Tuning a nanobody against a Brachybacterium histidine phosphatase family protein

The target is a histidine phosphatase family protein from Brachybacterium: MATRVLLLQHGEKRRTAGDPVLTSRGRAQAEAAARLLTRLHPVALVSSPLARARETIAPLSDALGLDVDIDLRLRERMNLDAGESVEEFVRAWSRSSTERSWSPPRGRSSCSTARDMMRAVESHAVDGSVVVLATHGGATIDLLRSVLGDDELERRAPALIQQGVPGGAVTSLVPSDGSWAVHTIADDSHVPGGQNSGHAPA

The starting nanobody, numbered sequentially along its chain, is: QVQLVESGGGLVQPRGSLRLSCAASGFTSGILMISWYRQAPGKEREMVSTIYLIVDKTNYSDSVKGRFTISRDNAKNTVYLHMNSLKPEDTAVYYCNAIANRGRPWGQGTQVTVSS

Folding the sequences together gives this model.
């Protein structure tokens, strides 16, 4: 088996500031991801420190009997903390998505987030094996924008930057010519109500 | 590319009620907040109400608190402004605006006229 690093998008979270946990739908998304990813026999599990990511990878950890390591580089670009202005956060999030080098007052630029994400991928990859990294939509898109550039990302995953990464979706990276290539982008076909509607009867 | 279409404006008597709708289409999953603004003739555009979609929170300008309510219907991708106890001062073109992951689209506006 070729080396693969799988980025697991956290499931749907509660709509609160701070460190929100998953909704019941988010937990269902996590269970669906676990059923899929168990069959790939990952040898290591790593998570963002944020509760939503840890809860998303927990069913996979339980099914495999593997511990989950924590890596701060996998955290979201910006997180809305308790007591912060929601309006200021929304405006800074939107600006940091447009101006990739601009550093928000709290958090990281899009470019810096992508750099941290790639370092985490490189650090956790295991030759000939699959590893799973639980992370966030902004961070995943930031990485993809740096690896592919915006034009290629738009061609392969139209409107992903605008829409965000669906809960429970999996993005896969493989080694290629001394670097990393993107094999699949934000695949949620395993999640109930995901992108699997293409051939469903009306 | 989020698109917003307002509806529900019209002519109403003082102390009457109207419900404005802001229907969102396109890539709506990336919308972070939706606001209603209004602009009366000769005045600057002003915020009326905001609904945040990333947290369960709403906000109102002082001039409409207690009279207007903002709400949403996720199944229809629609945000409503329920306007009660209308006054002649509420006469304006009402616009909805969204802030999304990328982009800050505006609707076309809908006229509300409160006759004196």
């Amino acid at each position: 088996m070729a080396t693969r690093v799988l980025l697991l998008q956290h499931g749907e979270k509660r709509r609160t500031a701070g460190d929100p946990v998953l909704t019941s739908r988010g937990r269902a998304q996590a269970e669906a991801a676990a059923r899929l990813l168990t069959r790939l026999h990952p040898v290591a599990l790593v998570s963002s420190p944020l509760a939503r990511a840890r809860e998303t990878i927990a069913p996979l950890s339980d099914a495999l009997g593997l511990d989950v390591d924590i890596d701060l580089r996998l955290r979201e670009r910006m997180n809305l903390d308790a007591g912060e202005s929601v309006e200021e956060f929304v405006r800074a999030w939107s600006r940091s998505s447009t101006e990739r080098s601009w550093s928000p007052p709290r958090g990281r630029s899009s470019c810096s987030t992508a750099r941290d994400m790639m370092r985490a991928v490189e650090s956790h990859a295991v030759d000939g094996s699959v590893v799973v990294l639980a992370t966030h939509g902004g961070a995943t898109i930031d990485l993809l924008r740096s690896v592919l550039g915006d034009d290629e990302l738009e061609r392969r995953a139209p409107a992903l930057i605008q829409q965000g990464v669906p809960g429970g979706a999996v993005t896969s990276l493989v080694p290629s010519d001394g670097s990393w290539a993107v094999h699949t982008i934000a695949d949620d076909s395993h999640v109930p109500g995901g992108q699997n509607s293409g051939h469903a009867p009306a | 590319q989020v698109q917003l279409v307002e509806s529900g404006g019209g002519l109403v008597q003082p102390r009457g009620s109207l419900r404005l709708s802001c229907a969102a289409s396109g890539f709506t999953s990336g919308i972070l907040m939706i606001s209603w603004y209004r602009q009366a003739p000769g005045k600057e555009r002003e915020m009326v109400s905001t609904i945040y979609l990333i947290v369960d929170k709403t906000n109102y300008s002082d001039s409409v608190k207690g009279r207007f309510t903002i709400s949403r219907d996720n199944a229809k991708n629609t945000v409503y402004l329920h306007m009660n106890s209308l006054k002649p001062e509420d006469t304006a073109v009402y616009y909805c605006n969204a802030i999304a992951n990328r982009g800050r689209p505006w609707g076309q506006g809908t006229q509300v006229t409160v006759s004196s």

Every structure here is predicted, and every effect is computed from a modelled interface rather than measured.

What does F27K/M33R/L53W/N101S, which alters all three of the nanobody's binding loops, do to the starting design? Predicted binding is far weaker. Originally, Phe27 rests on the target's Ala159 and Gln163, Met33 on its Glu87 and Val90, and Leu53 grazes its Arg15, while Asn101 hydrogen-bonds to its Trp93 and Gln162. The variant cannot be placed reliably on the target, so no single substitution can be blamed. The starting design remains the running best.

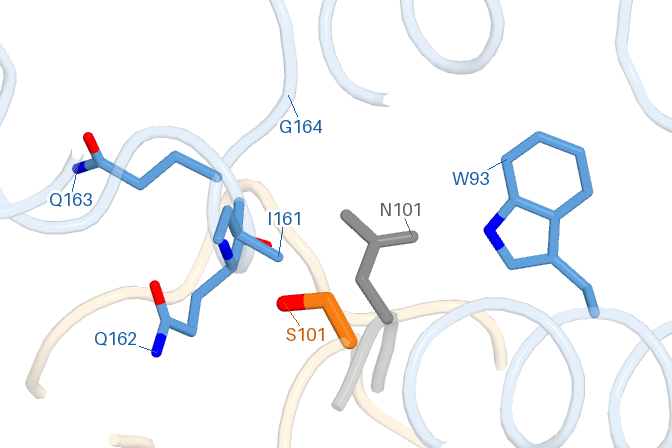
N101S overlaid on the earlier pose near target Trp93 and Gln162, with the old side chain gray, the new one orange and target residues blue. These views use one predicted model apiece and draw its polar contacts as dashes; the description keeps to bonds found in a majority of the models.

How does S29N/R102T fare? Predicted affinity increases, and both substitutions are kept. In CDR1, Ser29 hydrogen-bonds to the backbone of target Gln163; Asn29 makes that link through its own backbone and also lies against target Gly164 and Val165. In CDR3, Arg102 holds a positive charge near the target's Arg145, whereas neutral Thr102 stays against target Ser97 and adds a backbone hydrogen bond to Gln162. Less repulsion and a closer CDR1 fit are both plausible causes, and this round cannot separate them.

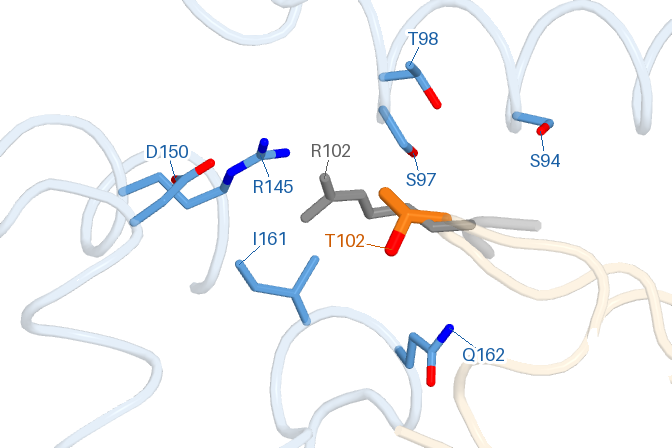
R102T beside target Ser97, Arg145, Ile161 and Gln162.

What happens with G103S in CDR3? Predicted binding is essentially unchanged, and the running best keeps its glycine. Gly103 only brushes the target's Gln162, and Ser103 only brushes its Ser94. Some contacts come and go elsewhere, but this position seems too peripheral for a small side chain to matter much.

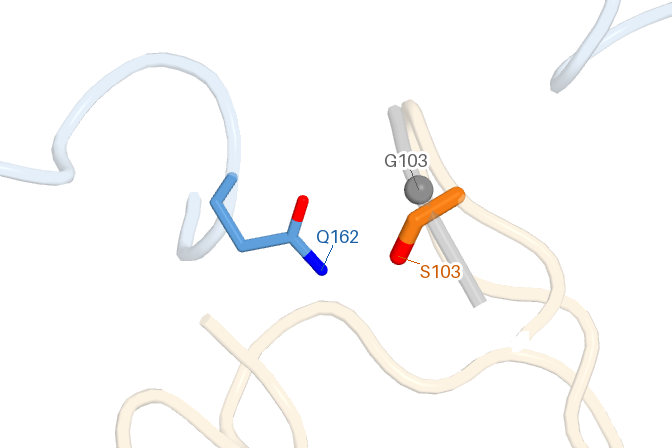
G103S next to target Gln162.

What does N101S do on its own? Predicted affinity holds about level, so Asn101 stays. In the running best, this CDR3 residue hydrogen-bonds to target Trp93 and the backbone of target Ile161. Serine loses the backbone link but keeps the bond to the tryptophan, which suggests that a small polar group reaching Trp93 is enough. It also makes N101S alone an unlikely explanation for the first round.

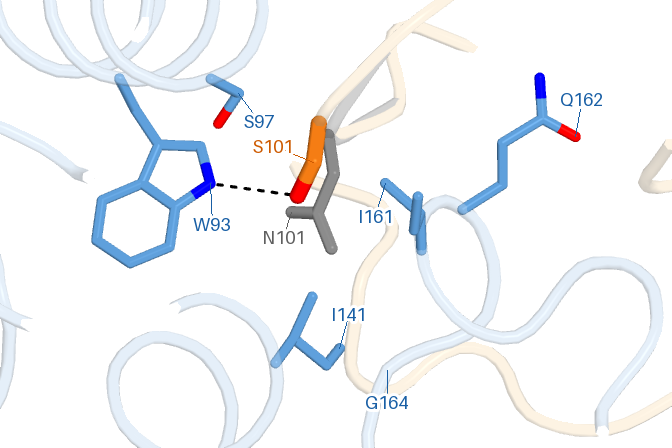
N101S among target Trp93, Ser97, Ile161 and Gln162.

How does the design respond to L32R/D56S? The pair is predicted to weaken binding greatly and is dropped. Leu32 in CDR1 sits on a hydrophobic patch formed by the target's Val90 and Trp93, and Asp56 in CDR2 pairs backbone to backbone with its Arg15. In the variant the nanobody docks differently, with Arg32 bonding to the backbone of target Gln162 and Ser56 finding no lasting partner. A charged side chain probably suits that patch poorly, though losing the aspartate may also contribute.

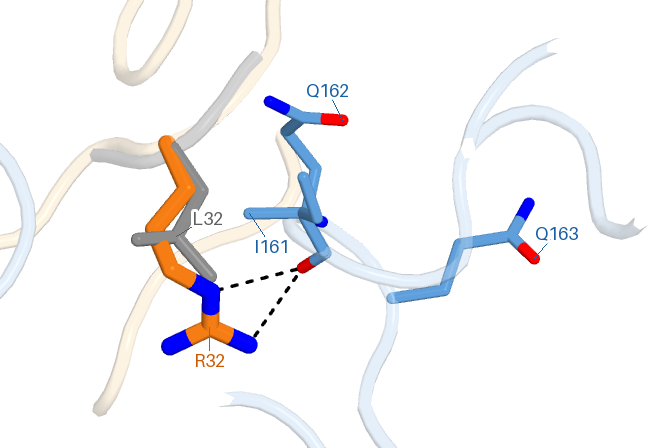
L32R near target Ile161, Gln162 and Gln163, with the old binder overlaid on the new pose.

What about M33S, one position along in CDR1? Predicted binding is stronger, and Ser33 joins the running best. Met33 leans on the target's Val90, which the much smaller serine hardly reaches. Elsewhere, the nanobody's Phe27 gains contact with target Ala159 and Gln162, and its Asn29 with Gln163, while its Val2 lets go of Gln162. The gain belongs to this one substitution but looks indirect: removing bulk may let CDR1 settle more comfortably.

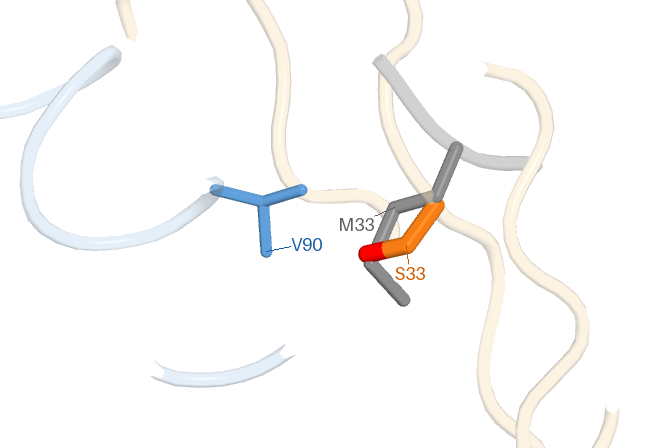
M33S beside target Val90.

What is the effect of L32F? Predicted affinity decreases sharply, so Leu32 is retained. Phenylalanine touches the same target residues, Val90 and Trp93, so the local contacts do not explain the loss. Further off, the nanobody's Phe27 comes away from target Ala159, Gln162 and Gln163, although new polar links appear, including a salt bridge from its Lys57 to target Glu87. The larger, rigid ring may displace CDR1, which would mean that shape matters here as well as hydrophobicity.

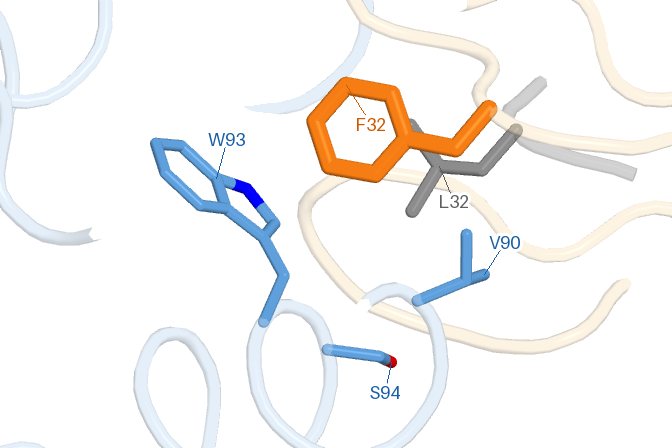
L32F with target Val90, Trp93 and Ser94.

Where does Y52F/I54Q/D56W/T102D lead? Predicted binding is much weaker, and none of these substitutions is kept. In the running best, Tyr52 and Ile54 of CDR2 together cover the target's helical residues Val86, Glu87, Phe89 and Val90. Asp56 forms a salt bridge with target Arg15, and Thr102 touches target Ser97. The variant has no dependable pose to inspect. Putting polar glutamine on a hydrophobic surface and removing the salt bridge are reasonable suspects, but neither is tested alone.

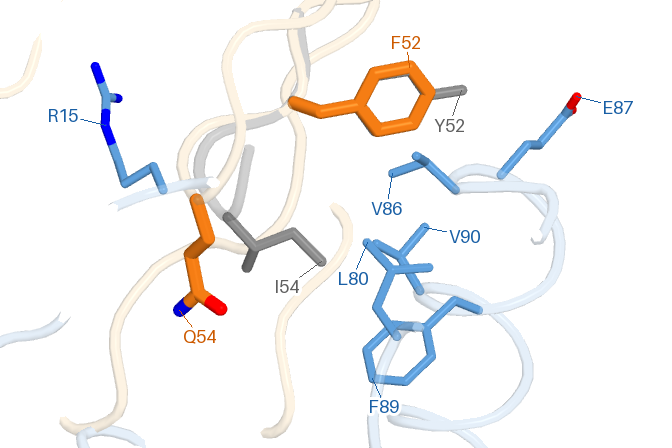
I54Q and Y52F overlaid on the earlier pose, near target Val86, Glu87, Phe89 and Val90.

What does N101G do? It is predicted to weaken binding, and Asn101 stays again. The asparagine here hydrogen-bonds to target Trp93 and the backbone of target Gln162, while glycine, with no side chain, only skims that surface. Since serine keeps the Trp93 bond and is tolerated in an earlier background, that bond looks like the important one. Glycine may also make the loop more flexible.

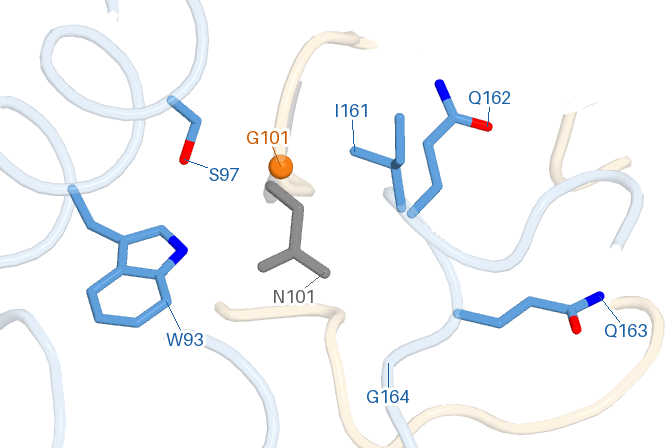
N101G among target Trp93, Ser97, Ile161 and Gln162.

How does F27H/K57S/A100T/G103S compare? Predicted affinity increases, making this the running best. Little changes at the substituted sites. His27 lies on the target's Ala159, Gln162 and Gln163 just as phenylalanine does, Thr100 keeps alanine's backbone hydrogen bond to target Ser94, and positions 57 and 103 have little or no contact either way.

The new contacts are elsewhere: the nanobody's Tyr52 hydrogen-bonds to target Glu87, its Ile99 meets Arg91, and its Thr102 meets Ile161. The set may subtly reseat the loops, but no one substitution can take the credit.

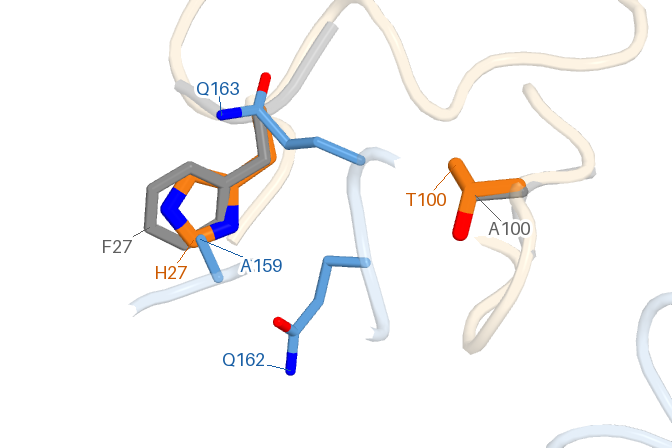
F27H and A100T, shown with target Ala159, Gln162 and Gln163.

What comes of N29D/Y52F/T102S/R104S? Predicted binding is weaker, and the set is discarded. Phe52 covers the same surface as tyrosine but lacks the hydroxyl that bonds to target Glu87. Asp29 and Ser102 retain only glancing contact with target Gln163 and Ile161, respectively. Arg104 in CDR3 lies along the target's Arg91 and bonds to its backbone despite their like charges, and Ser104 does neither. Several small losses may be adding up.

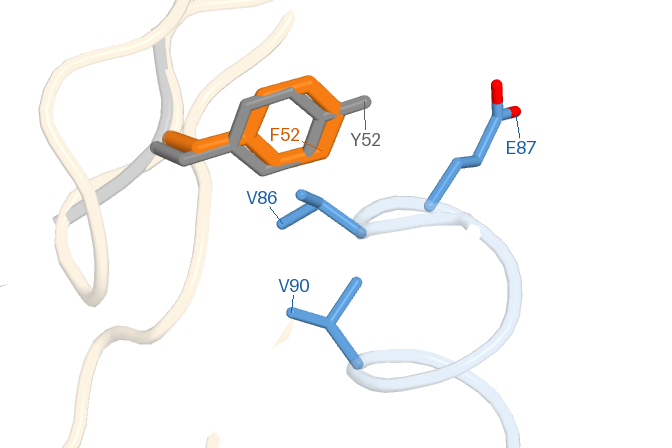
Y52F beside target Val86, Glu87 and Val90.

And N29I alone? Predicted affinity falls steeply, so Asn29 remains. The asparagine rests against the target's Gln163, whereas isoleucine contacts its Ile161 instead. That exchange does not by itself account for so large a drop. One possibility is that a branched, wholly nonpolar side chain pulls CDR1 toward a different seat.

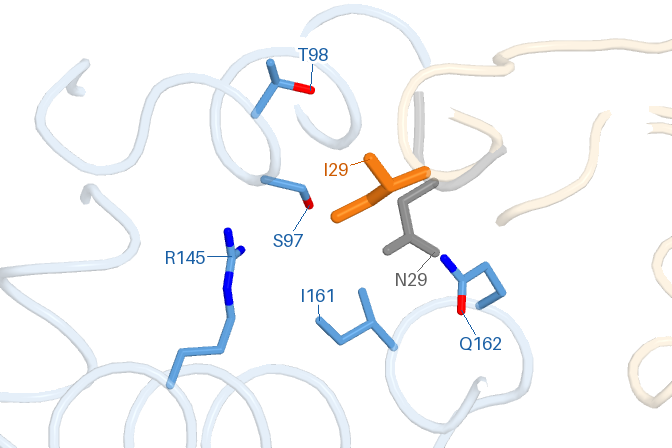
N29I near target Ser97, Thr98, Ile161 and Gln162, with the old binder overlaid on the new pose.

What follows from H27F/I54V/T102R/R104S? The combination is predicted to weaken binding, and the running best stands. Phe27 matches the histidine's contacts. Val54, one carbon shorter than isoleucine, keeps target Val90 but loses Val86 and Phe89, and Ser104 again gives up target Arg91. Arg102 gains a salt bridge to the target's Asp150 and a backbone hydrogen bond to its Thr98, yet brings positive charge back near its Arg145. Thinner packing and renewed repulsion may outweigh the new bonds.

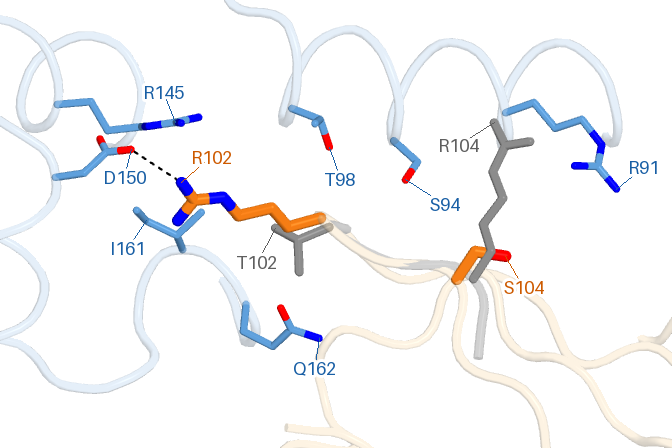
T102R and R104S with target Arg91, Thr98, Arg145 and Asp150.

How does N29H/I99F/T100D/N101H turn out? Predicted binding is far weaker, and nothing is carried forward. Before the change, Asn29 touches the target's Gln163, Ile99 rests on its Val90 and Arg91, and Thr100 and Asn101 hydrogen-bond along its helix at Ser94, Trp93 and Ser97. No trustworthy arrangement emerges for the variant. Two rings and a charge in consecutive CDR3 positions may be more than this close-fitting stretch can hold, though the individual effects are unknown.

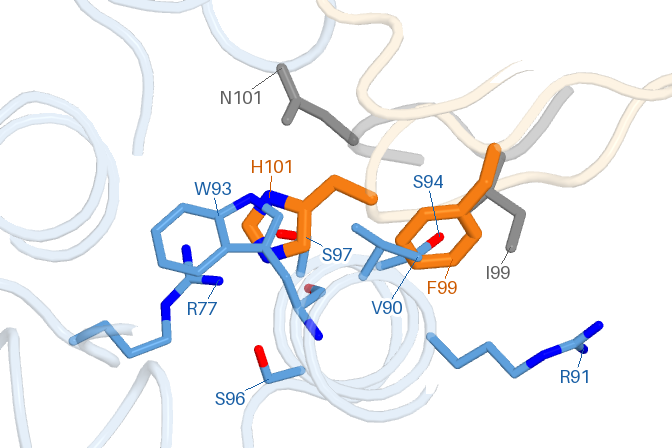
N101H and I99F overlaid on the earlier pose, near target Val90, Arg91, Trp93 and Ser94.

What does N29K/L53T change? Predicted affinity stays about the same, and the pair is not adopted. Lys29 lies against target Gln163 as asparagine does. Thr53 keeps leucine's hydrogen bond to target Arg15, which uses the nanobody's backbone and so need not depend on the side chain. These preserved contacts probably explain the tolerance.

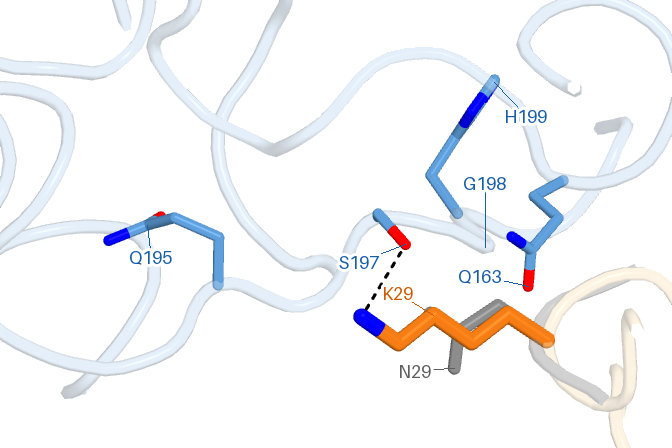
N29K near target Gln163, Gln195 and Ser197.

The best design overall comes from the tenth round and carries F27H/S29N/M33S/K57S/A100T/R102T/G103S. Its interface is confidently modelled, and its predicted binding is far stronger than that of the start. Its sequence is: QVQLVESGGGLVQPRGSLRLSCAASGHTNGILSISWYRQAPGKEREMVSTIYLIVDSTNYSDSVKGRFTISRDNAKNTVYLHMNSLKPEDTAVYYCNAITNTSRPWGQGTQVTVSS

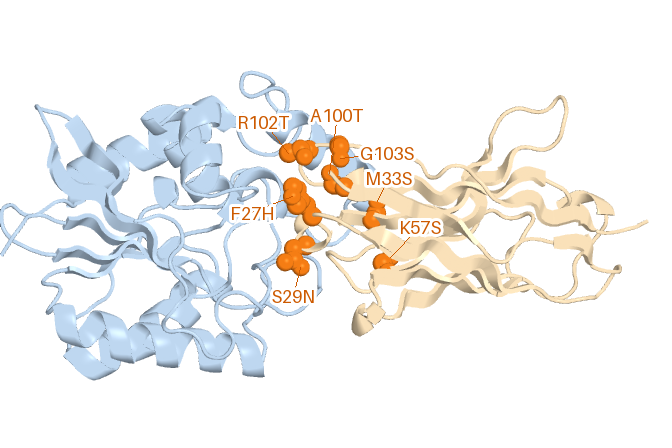
The final complex, with the target pale blue, the nanobody pale orange and side chains that differ from the start as orange spheres.

For this target, the predictions favor a binder that covers the hydrophobic helical face of Val86, Phe89, Val90 and Trp93 with well-fitted nonpolar side chains. The nanobody supplies Leu32, Ile54, Ile99 and the ring of Tyr52. The evidence is most direct at position 32, where leucine is strongly preferred to phenylalanine, and at neighboring 33, where small serine is preferred to methionine. Support for the others comes from contacts and grouped substitutions.

Around that core, the predictions favor polar partners: asparagine or serine at binder position 101 to bond with target Trp93, the Tyr52 hydroxyl for target Glu87, Asp56 for target Arg15, and Arg104 along target Arg91. Near the target's Ile161 to Gln163, they favor a ring at binder position 27, asparagine or lysine at 29, and neutral threonine at 102. They argue against phenylalanine at 32, isoleucine at 29 and glycine at 101. More tentatively, they also discourage a charge at 32, a shorter or polar residue at 54, arginine at 102 near target Arg145, and crowding binder positions 99 to 101 with rings and charge.